Q: What is the target, and where is the site?

A: It is small ribosomal subunit protein bS6 from a Vulcanimicrobiota bacterium. The site spans a helix, a neighbouring strand and the adjoining loops. Every structure and binding effect discussed here is computed, not measured.

Q: The target sequence is: MSHYEITYIVRPTFEDPQVLELATHFADVAKNNGSETVENEHMGKRRLAYEIKKLREGHYICMKFAGSSDCAKEVVRQMRLHDDVLRALLIKT

The starting antibody Fv is: VH: QVQLKESGPGLVQPSQTLSLTCTVSGFSLTLSGVNWVRQATGRGLEWMGGVSSLGITYYNSALKSRLTITRDTSKSQVFLKMHSLQSEDTATYYCARQTYNTTKITPKMDAWGQGTTVTVSS VL: DIQMTQSPASLSASLGETVTIECRASEDISKYLAWYQQKPGKSPQLLIYNADTLHTGVPSRFSGSGSGTQYSLKINSLQSEDVASYFCQHLYSRALTFGGGTKLELK

How do they meet?

A: Numbering runs sequentially along each chain; antibody residues carry VH or VL, and unlabelled residues are the target's. VH Leu31 and VH Leu54 sit around Gln18, VH Tyr100 lies against Leu20, Glu21 and Thr24, VH Ile105 bridges Leu20 and Asn40, and VL Tyr92 meets Lys31.

Q: What happens with VH N101Q, VH I105F and VL Y92R?

A: This mutant ranks far lower than the start. No reliable pose emerges. VH Asn101 only grazes Leu20, so likelier causes are extra bulk at VH 105 or a positive charge at VL 92 beside Lys31.

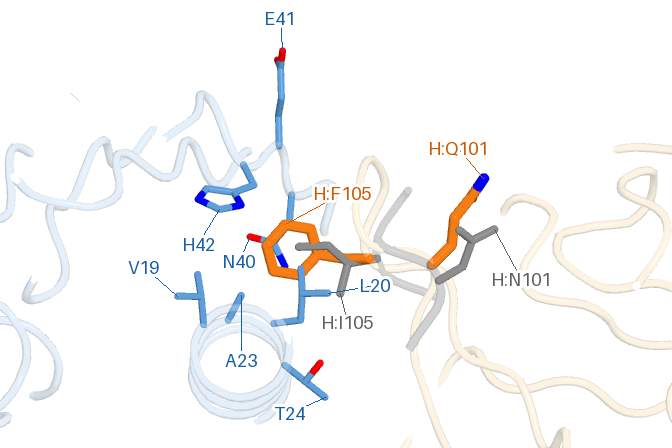
VH I105F and N101Q near Leu20 and Asn40, with old side chains gray, new ones orange and target residues blue. Each close-up shows one of several predicted models, with close polar atoms joined by dashes; some don't hold up in repeat predictions, and the text doesn't count them.

Q: And VH S53A, VH K104R and VL L96Y?

A: The modelled interface improves greatly, making this the incumbent. In CDR-H2, VH Ala53 packs against Glu21, which serine only brushed. In CDR-H3, VH Arg104 forms a salt bridge with Glu39, where lysine had no stable partner. VL Tyr96 grazes Thr24, and VL Ser93 now meets Lys31. Closer packing and charge pairing may both contribute.

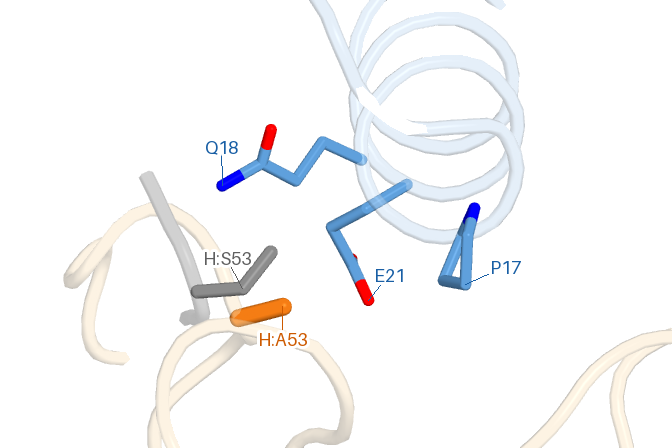
VH S53A beside Pro17, Gln18 and Glu21.

Q: What about VH Y100K, VL Y92N and VL S93R?

A: Predicted affinity is much lower. Placement becomes uncertain. Removing both rings probably sacrifices packing on the helix, along with hydrogen bonds to Glu21 and the Thr37 and Val38 backbone, while VL Arg93 may repel Lys31.

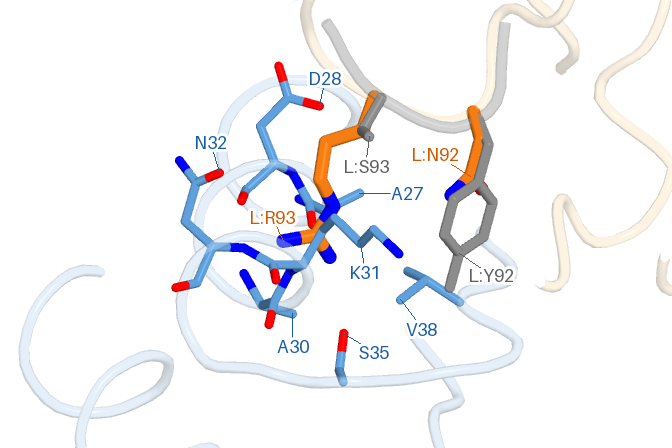
VL Y92N and S93R near Lys31, laid onto the incumbent's pose.

Q: How do VH L31F, VH L54W and VH Y58N fare?

A: They underperform badly in silico. The model finds no dependable pose. VH Leu54 nestles among Phe14, Gln18, Glu21 and Leu22, where tryptophan may not fit, and asparagine may be too short to keep VH Tyr58's hydrogen bond to His25.

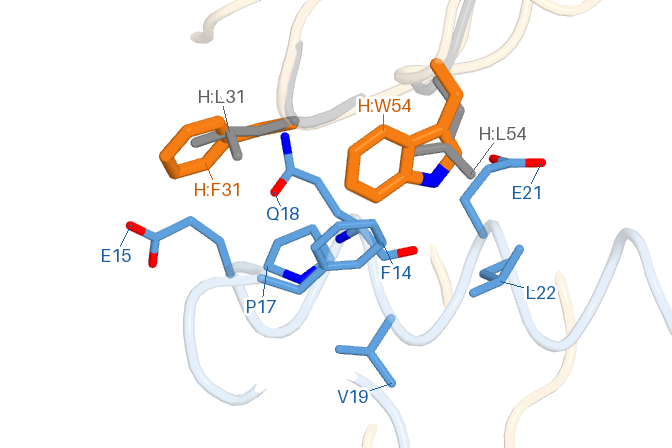
VH L54W and L31F near Phe14 and Gln18, laid onto the incumbent's pose.

Q: Take VH Y100F, VL Y32R and VL S93V.

A: This mutant ranks higher and becomes the incumbent, keeping the earlier mutations. VH Phe100 retains the ring's packing without hydrogen bonding to Glu21. In CDR-L1, VL Arg32 trades tyrosine's bond to the Val38 backbone for a salt bridge with Glu39. VL Val93 covers Asp28 as well as Lys31, and VH Ile105 gains Ala23. No single mutation can be credited.

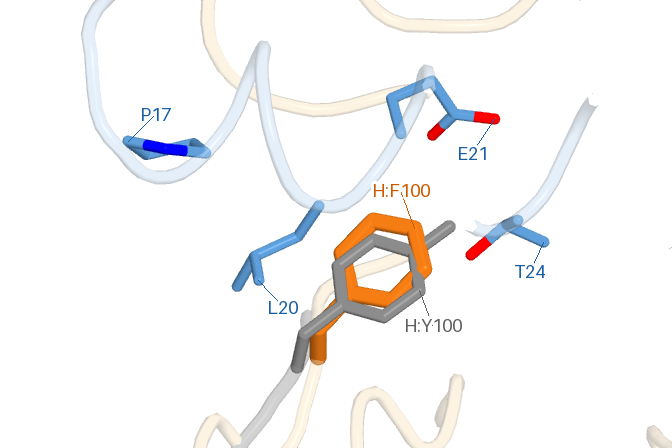
VH Y100F against Leu20, Glu21 and Thr24.

Q: What of VH Q98L, VH F100V and VL Y92W?

A: The modelled interface deteriorates sharply. VH Leu98 loses a faint contact with Glu21, and the smaller VH Val100 misses Thr24. VL Trp92 keeps Lys31 and adds Thr37. These modest shifts do not explain so large a drop.

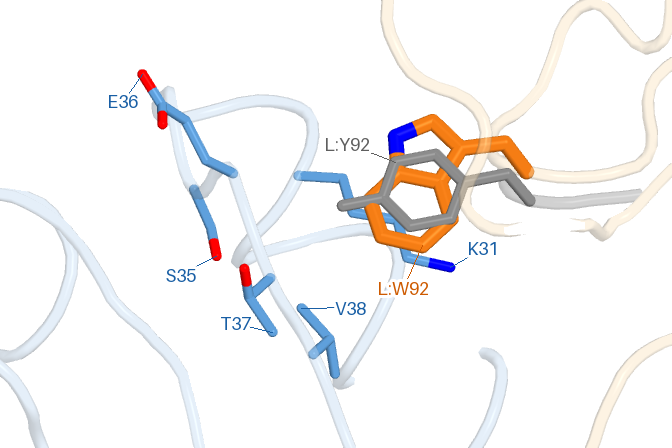
VL Y92W near Lys31 and Thr37.

Q: And VH I56G, VL R32Q and VL Y92F?

A: Predicted affinity is lower. Glycine removes VH Ile56's packing against His25, and neutral VL Gln32 gives up the Glu39 salt bridge. VL Phe92 preserves the Lys31 contacts, which points toward the other mutations.

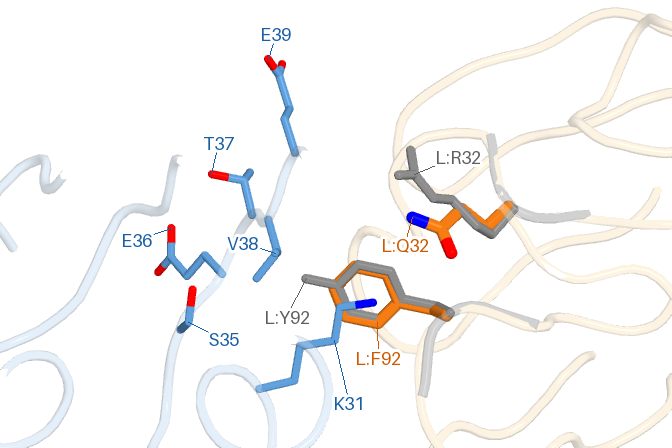
VL Y92F and R32Q near Lys31 and Glu39.

Q: What comes of VH F100H, VH R104S and VL V93L?

A: The combination is predicted to be very damaging. The more polar VH His100 holds only Leu20, and VL Arg32 loses its salt bridge, either of which could matter. VH Arg104 is already marginal in the incumbent, and VL Leu93 keeps valine's partners.

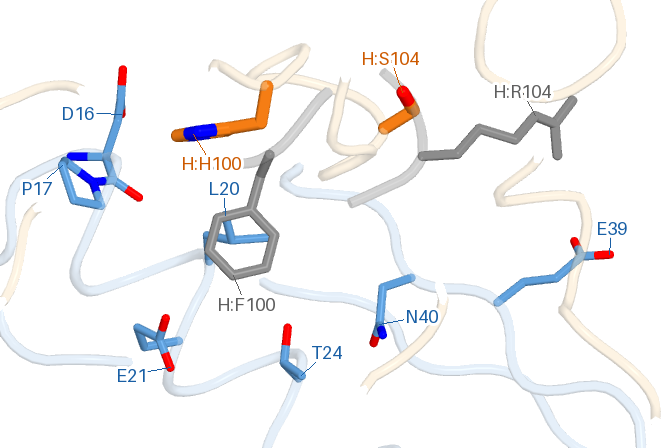
VH F100H and R104S near Leu20, Glu39 and Asn40.

Q: How about VH L31R, VH F100V and VL R32D?

A: They are predicted to be tolerated, ranking about level, so the incumbent stays. VL Asp32 forfeits the Glu39 salt bridge, but VH Arg31 forms one with Glu15 and VH Gln98 hydrogen bonds to Glu21, perhaps compensating. Here VH Val100 does reach Thr24, so a ring is not indispensable.

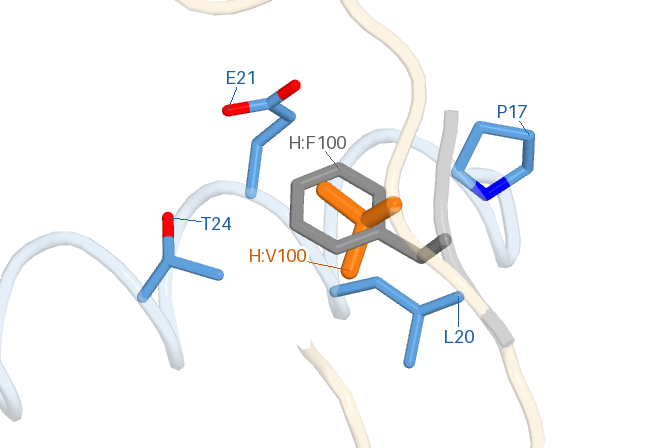
VH F100V beside Leu20, Glu21 and Thr24.

Q: What do VH S52R, VH Y58I and VL R94K do?

A: The mutant ranks far lower. Its pose is unresolved. Arginine may crowd VH Ser52's spot against Glu21, and isoleucine cannot hydrogen bond to His25. VL Arg94 in CDR-L3 pairs with both Glu21 and Asp28, a span that lysine's smaller charged group may not manage.

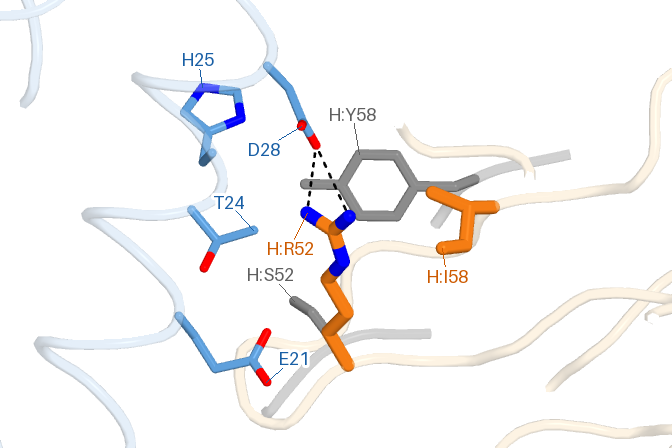
VH S52R and Y58I near Glu21 and His25.

Q: Consider VH L31F, VH F100I and VH T102F.

A: They underperform in silico. VH Phe31 adds Pro17 and VH Phe102 packs against Asp16 and Leu20, but VH Ile100 loses Thr24. Extra nonpolar contact near acidic residues may be a poor exchange for covering the helix.

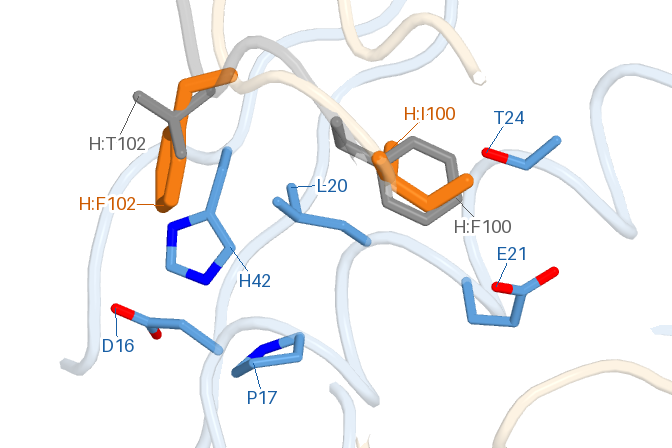
VH F100I and T102F near Asp16, Leu20 and Thr24.

Q: And VH F100S, VL R32M and VL Y92I?

A: Predicted affinity falls steeply. No convincing complex forms in the model. Serine offers little surface for Leu20, methionine has no charge for Glu39, and isoleucine may fit Lys31 less well than a flat ring.

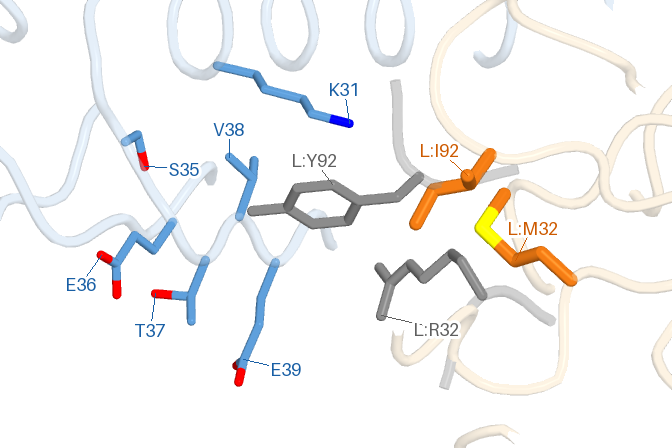
VL Y92I and R32M near Lys31 and Glu39.

Q: What about VH Y58A, VL R94K and VL Y96P?

A: This mutant underperforms by a wide margin in silico. It cannot be placed reliably. Alanine removes the group that bonds to His25, lysine again replaces the arginine spanning Glu21 and Asp28, and proline may distort CDR-L3 near Thr24.

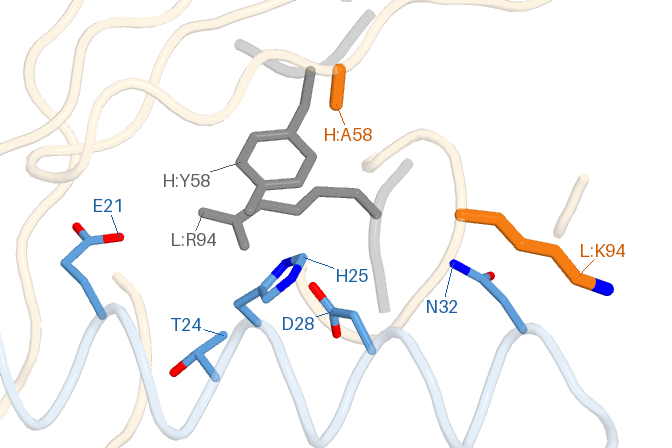
VL R94K and VH Y58A near Glu21, His25 and Asp28.

Q: How do VH F100K, VH I105S and VL Y92E fare?

A: They are predicted to be highly damaging. The pose is indeterminate. Charges that might suit Glu21 and Lys31 apparently cannot replace the lost packing, including VH Ile105's against Leu20, Ala23, Asn40 and Glu41.

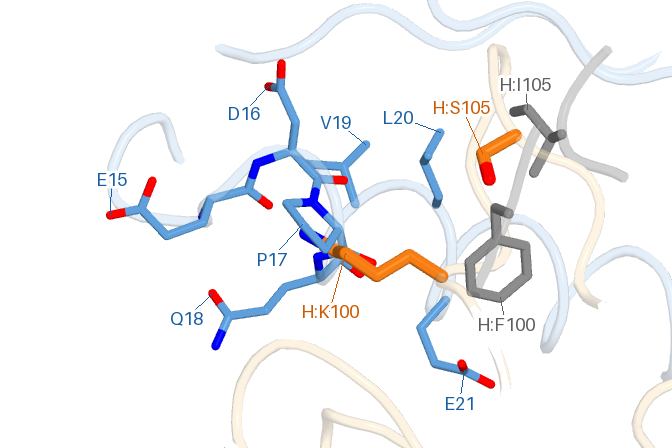
VH I105S and F100K near Leu20 and Glu21, laid onto the incumbent's pose.

Q: Take VH Y58H, VL R32K and VL V93I.

A: The mutant ranks lower. VH His58 loses the bond to His25, and VL Lys32 misses Glu39 despite its charge. VL Ile93 adds Ala27, and VL Glu27 pairs with Lys31, but VL Tyr92 lets go of that lysine. The gains seem not to cover the losses.

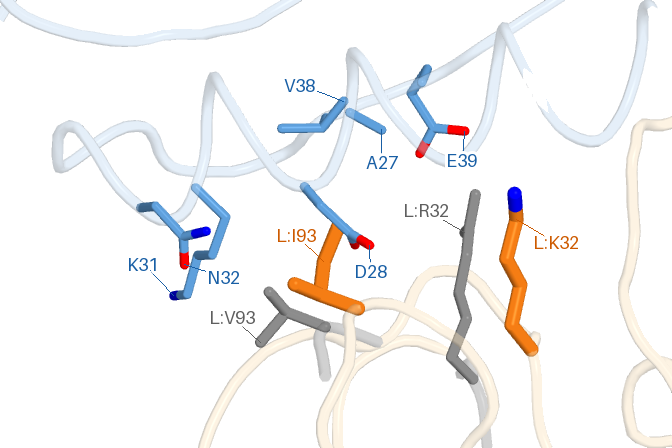
VL V93I and R32K near Ala27, Lys31 and Glu39.

Q: What happens with VH F100R, VL S30Y and VL R94N?

A: Predicted affinity is far lower. No trustworthy pose appears. Arginine puts charge beside Leu20, tyrosine adds bulk near Thr37 and Glu39, and asparagine cannot form salt bridges with Glu21 and Asp28; any could be responsible.

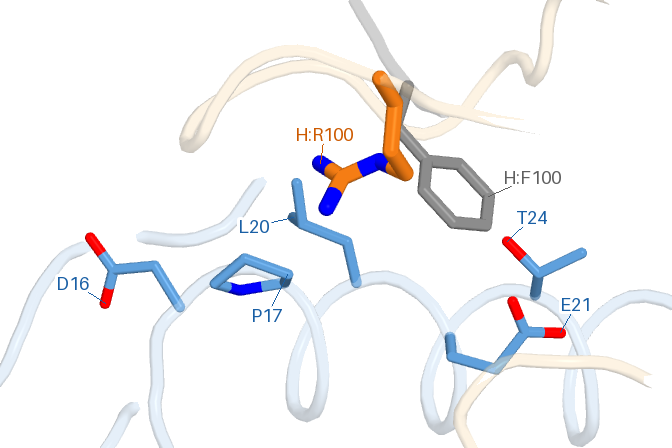
VH F100R near Leu20 and Glu21, laid onto the incumbent's pose.

Q: And VH T30H, VH L54Y and VL R94Y?

A: The modelled interface deteriorates severely. No clear pose survives. VH Thr30 bonds to Gln18 through backbone, which histidine could in principle preserve, so crowding at VH 54 and the missing charge at VL 94 seem likelier causes.

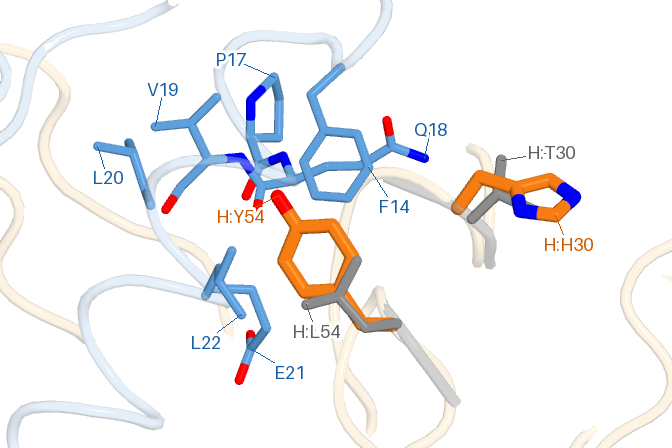
VH L54Y and T30H near Phe14 and Gln18, laid onto the incumbent's pose.

Q: Which design is best overall?

A: The one carrying VH S53A, K104R and Y100F with VL L96Y, Y32R and S93V. It ranks far higher than the start, with moderate confidence in its predicted interface.

Its sequence is: VH: QVQLKESGPGLVQPSQTLSLTCTVSGFSLTLSGVNWVRQATGRGLEWMGGVSALGITYYNSALKSRLTITRDTSKSQVFLKMHSLQSEDTATYYCARQTFNTTRITPKMDAWGQGTTVTVSS VL: DIQMTQSPASLSASLGETVTIECRASEDISKRLAWYQQKPGKSPQLLIYNADTLHTGVPSRFSGSGSGTQYSLKINSLQSEDVASYFCQHLYVRAYTFGGGTKLELK

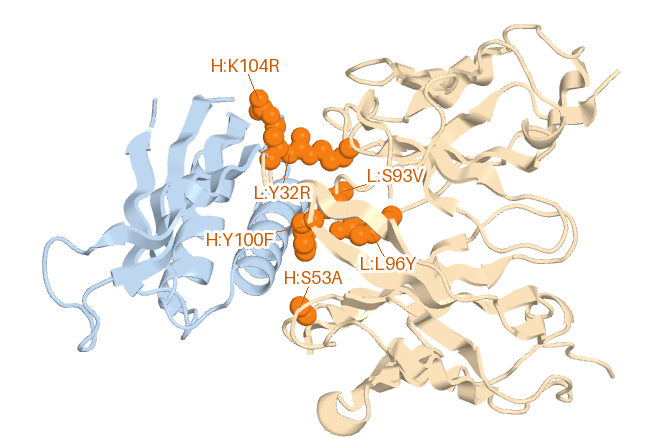
The final complex, with target pale blue, binder pale orange and side chains changed from the start as orange spheres.

Q: What does this target want from a binder?

A: The predictions favor nonpolar packing along the helix, supported by well-placed positive charges. That means phenylalanine or tyrosine at VH 100 over Leu20, Glu21 and Thr24, although valine can be tolerated, with leucines at VH 31 and 54 around Gln18 and isoleucine at VH 105. His25 is served by VH Ile56 and Tyr58, and Lys31 by VL Tyr92 and Val93. Arginine is favored at VL 94 for Glu21 and Asp28, and at VL 32 for Glu39, though that salt bridge appears replaceable.

The predictions disfavor charged or small polar residues at VH 100, nonaromatic ones at VL 92, large rings at VH 54, and replacing VH Tyr58 or VL Arg94, even with histidine or lysine respectively. Because the mutations come in groups, each preference remains an inference.